Researcher: The target is a helix-turn-helix transcriptional regulator from Bacillales: MIKRSRDALDELYTPSDEEEEREPLRIVLKIGEVLKTRGMTQKELAELTGIRPSAISVLARGYIERLNLDHVERIANALNIEDINELISLEPESEAQQYSR

The starting binder is a nanobody, numbered sequentially along its chain: QVQLQESGGGLVQAGGSLRLSCAASAALDDDYVVGWYRQAPGKERAAAAAANSDGYTIAADSVKGRFTISRDNAKNTVYLQMNSLKPEDTAVYYCAARLVSDDDYSYWGQGTQVTVSS

This is the structural model for those sequences.
Amino acid sequence: MIKRSRDALDELYTPSDEEEEREPLRIVLKIGEVLKTRGMTQKELAELTGIRPSAISVLARGYIERLNLDHVERIANALNIEDINELISLEPESEAQQYSR
Amino acid sequence: QVQLQESGGGLVQAGGSLRLSCAASAALDDDYVVGWYRQAPGKERAAAAAANSDGYTIAADSVKGRFTISRDNAKNTVYLQMNSLKPEDTAVYYCAARLVSDDDYSYWGQGTQVTVSS
């Protein structure tokens, strides 16, 4: 049985399957995972950046409504991070869970 | 039990360089973070830099770009390369080590004096 050309085009033009697989994106802070992966403590980060330990704790857990750019810059500089995506990114909701909420 | 011994301190003119060494009595494997702390006269001991076994480092803003921490695991030795030294860098420098799993440094050297004259 010969497959019709319409059937081949339908297989190529099935955008609804792709749309249904897309998850909403969430902003995530990666500071906690960076510290864990590098074996560095929140205490060390606070000491080296001069940021209060409570502010480091909030940033590491990602429980923040407002982001202090000065704190992000100090953290990036202390950790030798030049790409902001290592500290903050957009992730699919299913992947955002690994960055602690 | 790890014992740490610093060397390489001394007197240097501002703008100069020194390299501190920290010899460990046992292997500093993947489980250790090693740091350098310093204490200026009349001040609290403060963190300057630290490194894990993978080569990631963290450093204080006051020394970033001037101090470089490195590890030679084959020699059980950690180094602090200090460039562009300033009089405010005058301090006793301590090598310290902790397990990755620990919050606090448990192993400390006796310190080496660094004096930067203007």

Modeller: Every structure and outcome here is a computed prediction, not a measurement.

Researcher: The first round is Thr57→Ser + Ile58→Lys, in the binder's CDR2. How does this variant bind compared with the starting design?

Modeller: It is predicted to bind far more weakly. Originally, Thr57 hydrogen-bonds to target Asn80, and Ile58 sits against target Met40, Leu45, Leu48, Ala78 and Leu79. The variant has no reliable placement. A charged lysine probably suits that hydrophobic patch poorly, though serine may contribute. The starting design remains the running best.

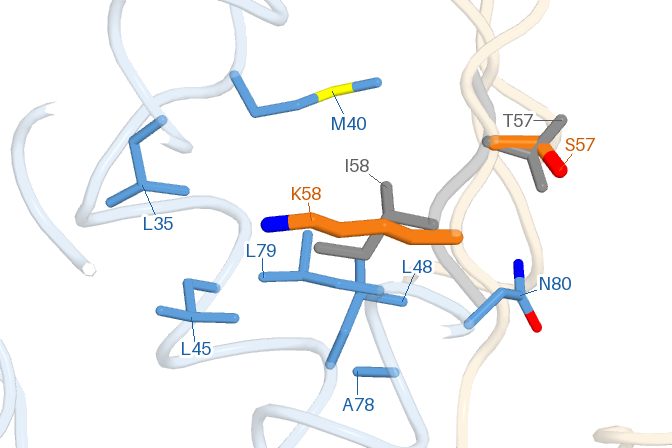
Thr57→Ser + Ile58→Lys overlaid on the earlier pose, with old side chains gray, new ones orange, and target residues including Met40, Leu48 and Asn80 blue. These views use one predicted model apiece and draw its polar contacts as dashes; the description keeps to bonds found in a majority of the models.

Researcher: Is binding increased, decreased or unchanged by Arg98→Lys + Asp104→Glu, in CDR3?

Modeller: Greatly decreased, in the prediction. Binder Arg98 hydrogen-bonds to the target's Gly39 backbone and forms a salt bridge with its Glu44, while binder Asp104 pairs with target Lys43. Both swaps preserve charge, yet no dependable complex emerges, suggesting that reach and geometry matter too.

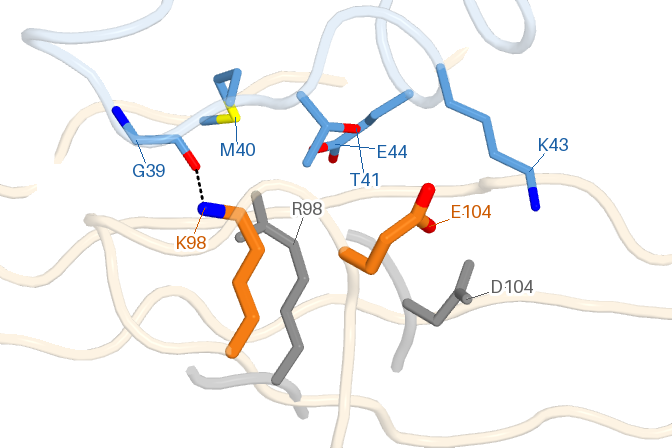
Arg98→Lys + Asp104→Glu beside target Gly39, Lys43 and Glu44.

Researcher: Say we put Tyr56→Phe + Ile58→Leu into CDR2. Gain, loss or no real change?

Modeller: A large predicted loss. Phe56 keeps tyrosine's contact with target Arg38 and adds target Met40 and Leu79, and binder Val33 and Ala50 also settle against Met40. Leu58, however, loses target Leu45. Leucine's different branching or the missing tyrosine hydroxyl may outweigh the added contacts.

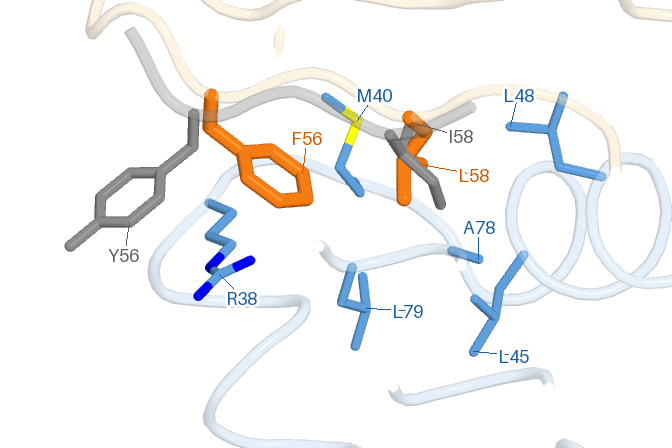
Tyr56→Phe + Ile58→Leu with target Arg38, Met40, Leu45 and Leu79.

Researcher: Could Ala50→Val + Tyr105→Phe, in CDR2 and CDR3, cost the binder some grip?

Modeller: Yes, the modelled grip loosens. Ala50 only grazes target Met40, whereas valine reaches target Leu48. Phe105 still rests against target Glu44 but lacks the hydroxyl that bonded to it, and binder Thr57 loses its bond to target Asn80. Those missing hydrogen bonds are a plausible cause.

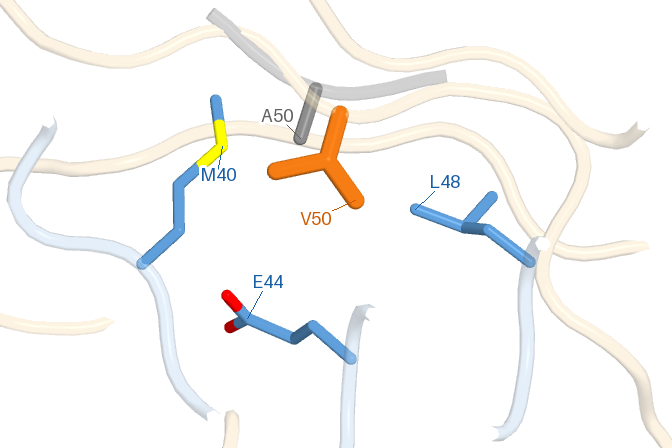
Ala50→Val with target Met40, Glu44 and Leu48.

Researcher: How does Tyr56→Phe + Arg98→Ile compare with the running best?

Modeller: Binding is predicted to be much weaker, with no trustworthy pose. Isoleucine's short, nonpolar side chain can reproduce neither arginine's salt bridge to target Glu44 nor its bond to target Gly39. That probably hurts, although Phe56 also appears in an earlier losing pair.

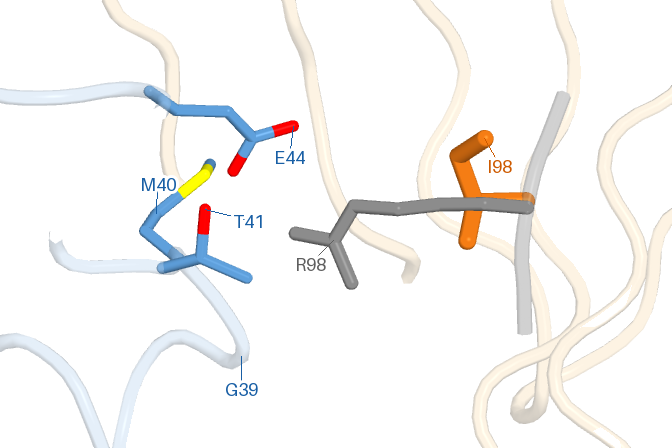
Arg98→Ile overlaid on the earlier pose, near target Gly39 and Glu44.

Researcher: How would you classify the effect on binding of Ile58→Met + Ala59→Met, in CDR2?

Modeller: Predicted binding is increased. Met58 keeps target Met40, Leu45, Leu48 and Leu79, and trades Ala78 for Glu44. Its flexible, unbranched chain may fit the patch better. Met59 retains alanine's backbone-to-backbone hydrogen bond with target Ala78. Neither swap can be credited alone, and both enter the running best.

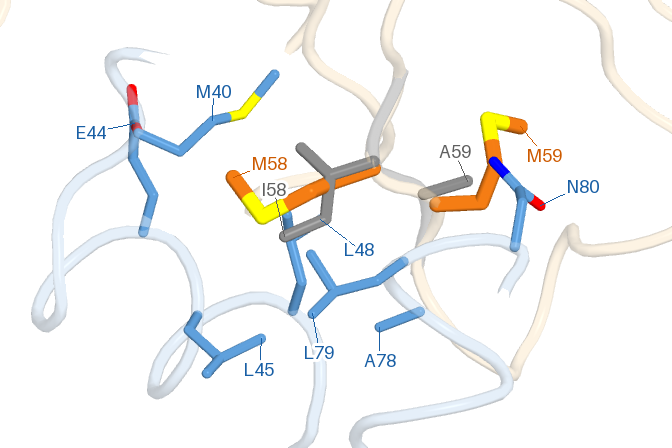
Ile58→Met + Ala59→Met among target Met40, Glu44, Leu45, Leu48, Ala78 and Leu79.

Researcher: Suppose we make Tyr56→His + Met59→Ala. Gain, loss or no real change?

Modeller: A large computed loss, which the contacts don't explain. His56 lies against target Arg38 as tyrosine does, and Ala59 preserves the backbone bond to target Ala78. Because both change together, this round doesn't establish that Met59 is needed.

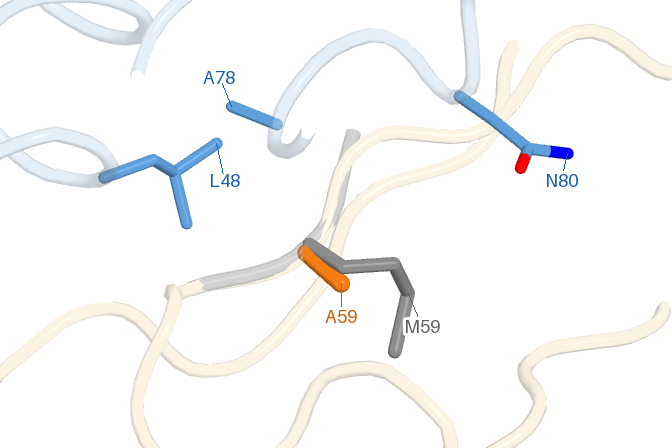
Met59→Ala with target Leu48, Ala78 and Asn80.

Researcher: Could Asn52→Trp + Arg98→His loosen the binder's hold?

Modeller: Yes, the predicted hold loosens sharply, and the binder's position becomes uncertain. Asn52, in CDR2, normally hydrogen-bonds to the target's Arg38 backbone, where tryptophan may be too bulky. Histidine, shorter than arginine and mostly neutral, is probably a poor partner for target Glu44.

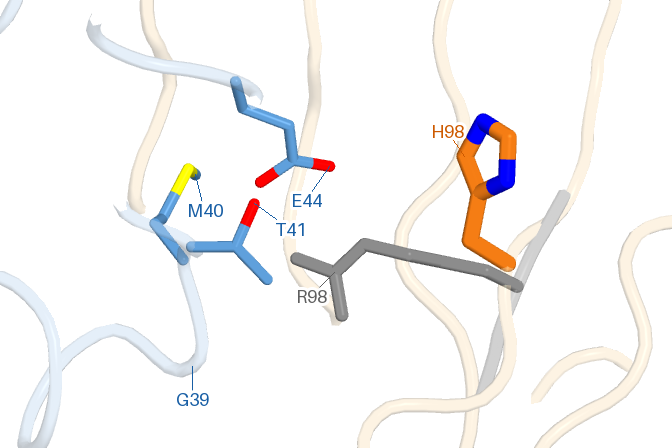
Arg98→His superimposed on the earlier pose, beside target Gly39 and Glu44.

Researcher: How does the Thr57→Ile + Tyr105→Lys variant bind relative to the running best?

Modeller: Far more weakly, by prediction, and without a credible pose. In the running best, Thr57 bonds to target Asn80 through both backbone and side chain, and Tyr105 offers target Glu44 a ring and a hydroxyl. Isoleucine has no hydroxyl, and lysine's complementary charge apparently cannot rescue the pair.

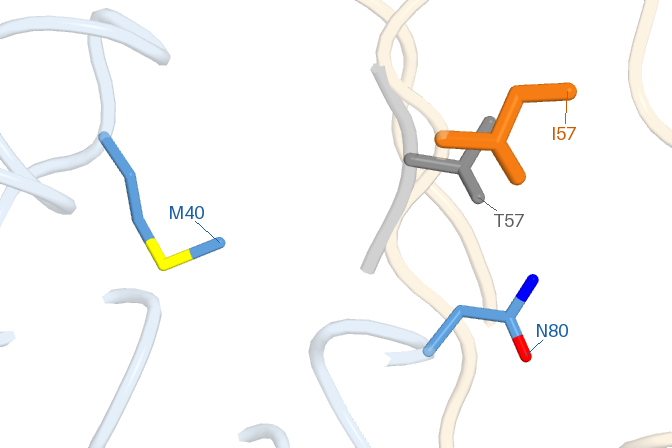
Thr57→Ile near target Met40 and Asn80.

Researcher: Does Ala50→Leu + Tyr56→Glu leave binding increased, decreased or unchanged?

Modeller: Essentially unchanged in the prediction. Leu50 reaches target Glu44 and Leu48, Glu56 stays against target Arg38 while adding a salt bridge, and binder Met58 picks up target Ala78. The cost of stripping water from glutamate might offset these additions. Neither swap is carried forward.

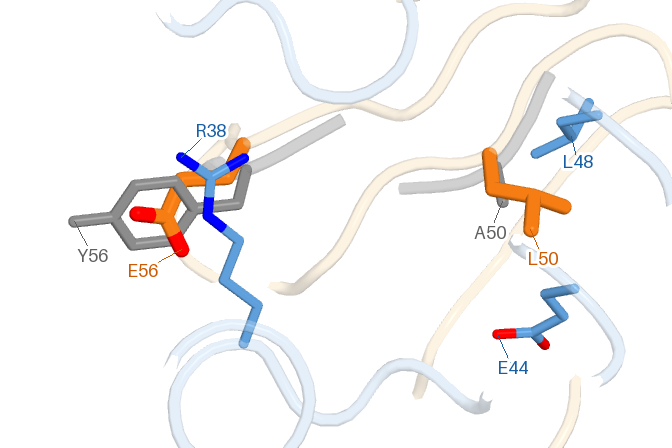
Ala50→Leu + Tyr56→Glu with target Arg38, Glu44 and Leu48.

Researcher: Say CDR3 gets Arg98→Ile + Asp104→Glu. Gain, loss or neither?

Modeller: A heavy predicted loss, leaving no reliable arrangement. Isoleucine removes the charge that pairs with target Glu44, and the longer glutamate may misalign with target Lys43. Each swap has appeared in another losing pair, so their shares remain unclear.

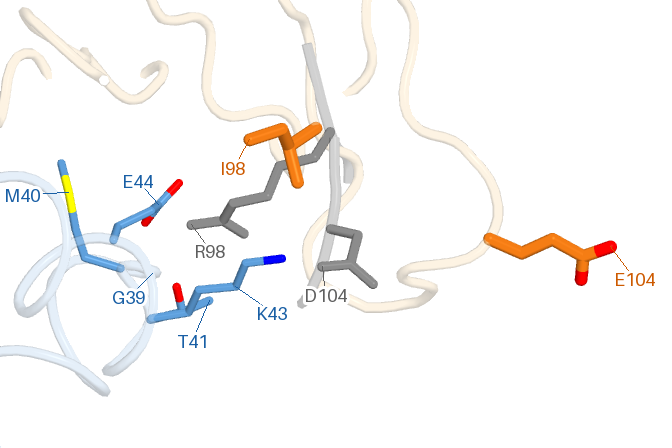
Arg98→Ile + Asp104→Glu overlaid on the earlier pose, with target Gly39, Lys43 and Glu44.

Researcher: Might Asn52→Thr + Thr57→Gly cost some grip?

Modeller: Yes, much of the computed grip goes, and the pose is unresolved. Threonine may fall short of the target's Arg38 backbone, which asparagine reaches. Glycine has no side chain to offer target Asn80 and could make CDR2 floppier.

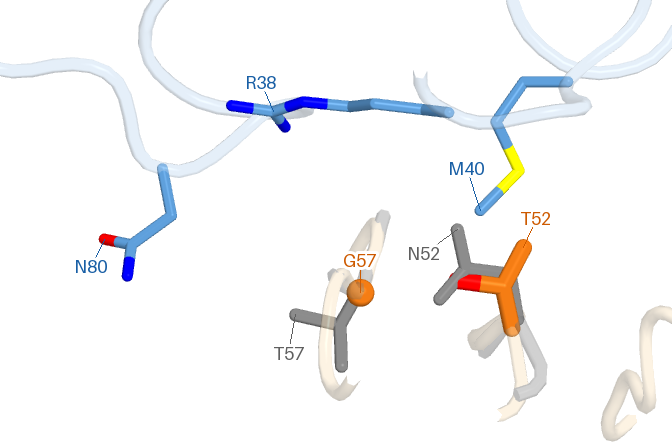
Asn52→Thr + Thr57→Gly beside target Arg38, Met40 and Asn80.

Researcher: How does Ala51→Tyr + Asn52→Thr, also in CDR2, compare with the running best?

Modeller: It is expected to bind far more weakly, and cannot be placed with confidence. Ala51 only brushes target Met40, so there is little contact to lose, but tyrosine's bulk could distort the loop. Thr52 again puts the bond to target Arg38 at risk.

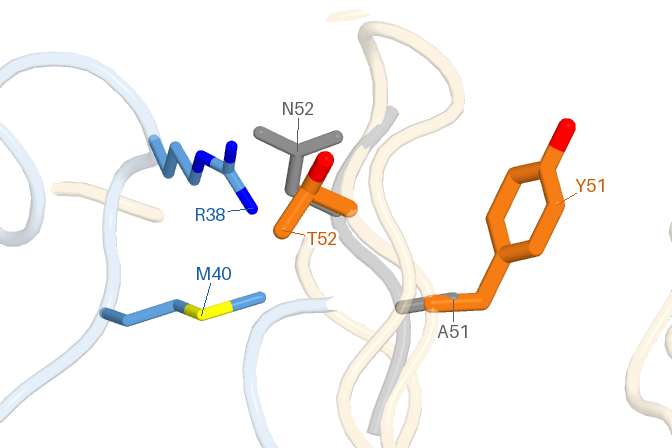
Ala51→Tyr + Asn52→Thr near target Arg38 and Met40.

Researcher: Is binding raised, lowered or unchanged by Val33→Thr + Thr57→Met?

Modeller: Sharply lowered, as modelled. In CDR1, Val33 hardly meets the target, whereas Thr33 bonds to its Gly39 backbone. Binder Tyr37 and Ala47 also gain contact with target Glu47. But Met57 merely skims the surface, and target Asn80 loses its bonds to binder positions 57 and 64. That loss probably outweighs the gains.

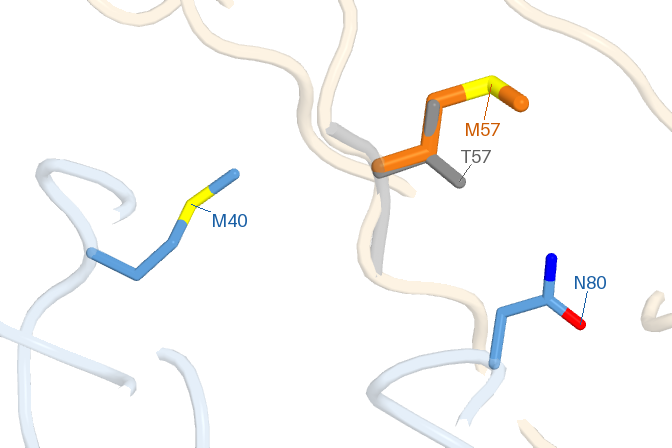
Thr57→Met with target Met40 and Asn80.

Researcher: Suppose we introduce Ala51→Pro + Tyr105→Trp. Gain, loss or no real change?

Modeller: A large loss is predicted, with no convincing complex. Proline restricts the backbone and may reshape CDR2, while tryptophan replaces the hydroxyl that bonds to target Glu44 with a larger ring system. Either could be responsible.

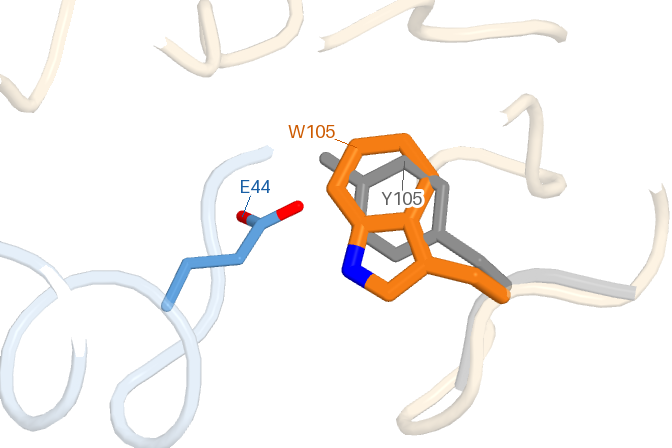
Tyr105→Trp superimposed on the earlier pose, beside target Glu44.

Researcher: Could Asn52→Ser + Tyr105→Phe weaken the grip?

Modeller: Yes, the predicted grip weakens. Ser52 only grazes target Arg38 and Met40, losing asparagine's hydrogen bond. Phe105 again touches target Glu44 without bonding to it. Both rounds with Phe105 lose ground, which suggests the hydroxyl is useful, though neither isolates it.

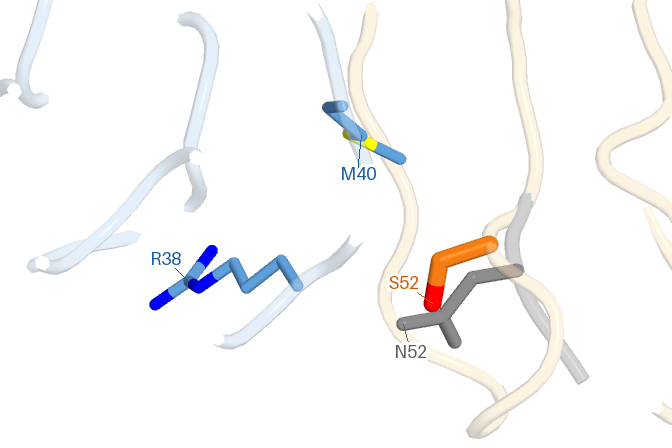
Asn52→Ser near target Arg38 and Met40.

Researcher: How does the Ala50→Phe + Asp103→Asn variant bind compared with the running best?

Modeller: It is predicted to bind more tightly. Phe50 lies against target Glu44 and Leu48, beyond alanine's reach, and binder Met58 gains target Ala78. In CDR3, position 103 only skims target Thr41 and Lys43, before and after. The ring may fill spare space, but Leu50 reaches the same residues in a pair that brings no gain, and removing aspartate's charge could also matter. Both swaps join the running best.

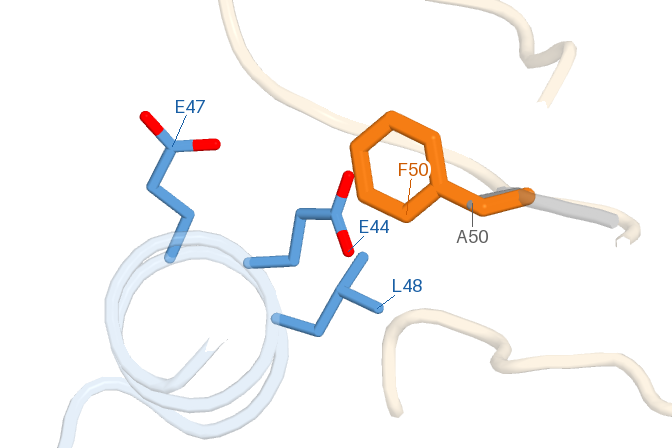
Ala50→Phe with target Glu44, Glu47 and Leu48.

Researcher: Increased, decreased or unchanged binding for Thr57→Phe + Arg98→Glu?

Modeller: Strongly decreased in the prediction, with no dependable placement. Phenylalanine cannot supply threonine's side-chain bond to target Asn80. Glutamate reverses the charge facing target Glu44, probably turning attraction into repulsion.

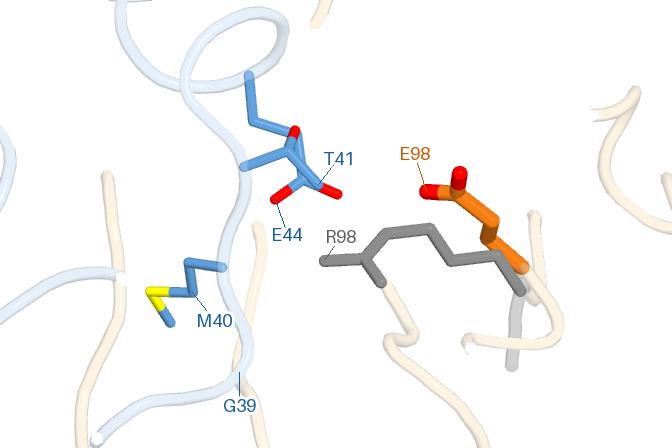
Arg98→Glu overlaid on the earlier pose, near target Gly39 and Glu44.

Researcher: Say we build in Tyr56→Gly + Tyr105→Val. Gain, loss or no real change?

Modeller: A large modelled loss, and the pose is uncertain. Glycine removes the side chain resting on target Arg38, and valine lacks both the ring and the hydroxyl that meet target Glu44. CDR2 and CDR3 probably lose support together.

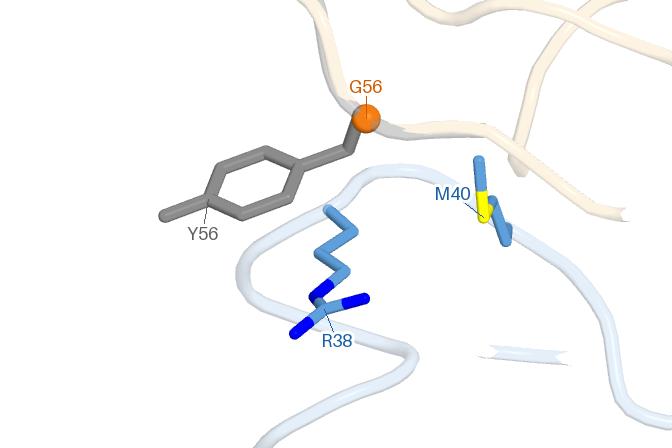
Tyr56→Gly superimposed on the earlier pose, with target Arg38 and Met40.

Researcher: Which design is best overall?

Modeller: The one carrying Ala50→Phe + Ile58→Met + Ala59→Met + Asp103→Asn. Its predicted binding is far better than the starting design's, with moderate confidence in the interface.

Its sequence is: QVQLQESGGGLVQAGGSLRLSCAASAALDDDYVVGWYRQAPGKERAAAAFANSDGYTMMADSVKGRFTISRDNAKNTVYLQMNSLKPEDTAVYYCAARLVSDNDYSYWGQGTQVTVSS

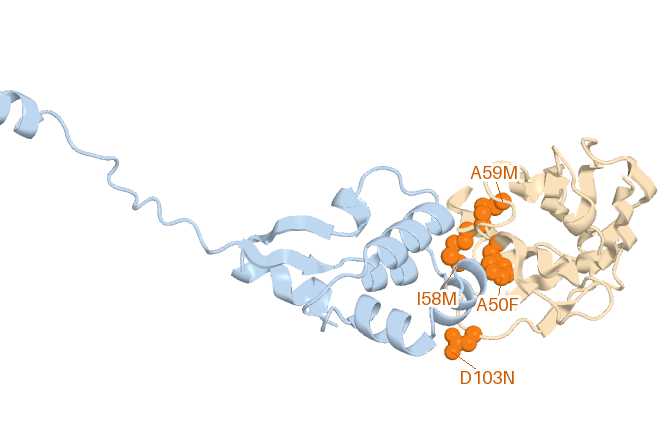
The whole final complex, with the target pale blue, the binder pale orange, and side chains that differ from the start as orange spheres.

Researcher: What does this target want from a binder?

Modeller: The predictions favor hydrophobic side chains over the target's largely helical patch of Met40, Leu45, Leu48, Ala78 and Leu79. Binder Met58 covers it, with Phe50 alongside at target Leu48 and Glu44. They arrive together with Met59 and Asn103 respectively, so individual credit remains open.

Around that patch, the predictions favor keeping the binder's polar partners: Arg98 for target Gly39 and Glu44, Tyr105 for target Glu44, Asp104 for target Lys43, Asn52 for the target's Arg38 backbone, and Thr57 for target Asn80. Binder position 59 holds target Ala78 through its backbone. Binder Tyr56 rests on target Arg38, though glutamate is tolerated there alongside Leu50. From the framework, Tyr37 bonds to target Glu47, Ala47 touches target Leu48, and Lys64 bonds to target Asn77 and Asn80.

They disfavor pairs of swaps that put a charge at position 58, place tyrosine or proline at 51, or replace those polar partners, even conservatively. Extra contacts alone do not ensure tighter predicted binding: the favored designs adjust the packing while keeping the hydrogen bonds and salt bridges intact.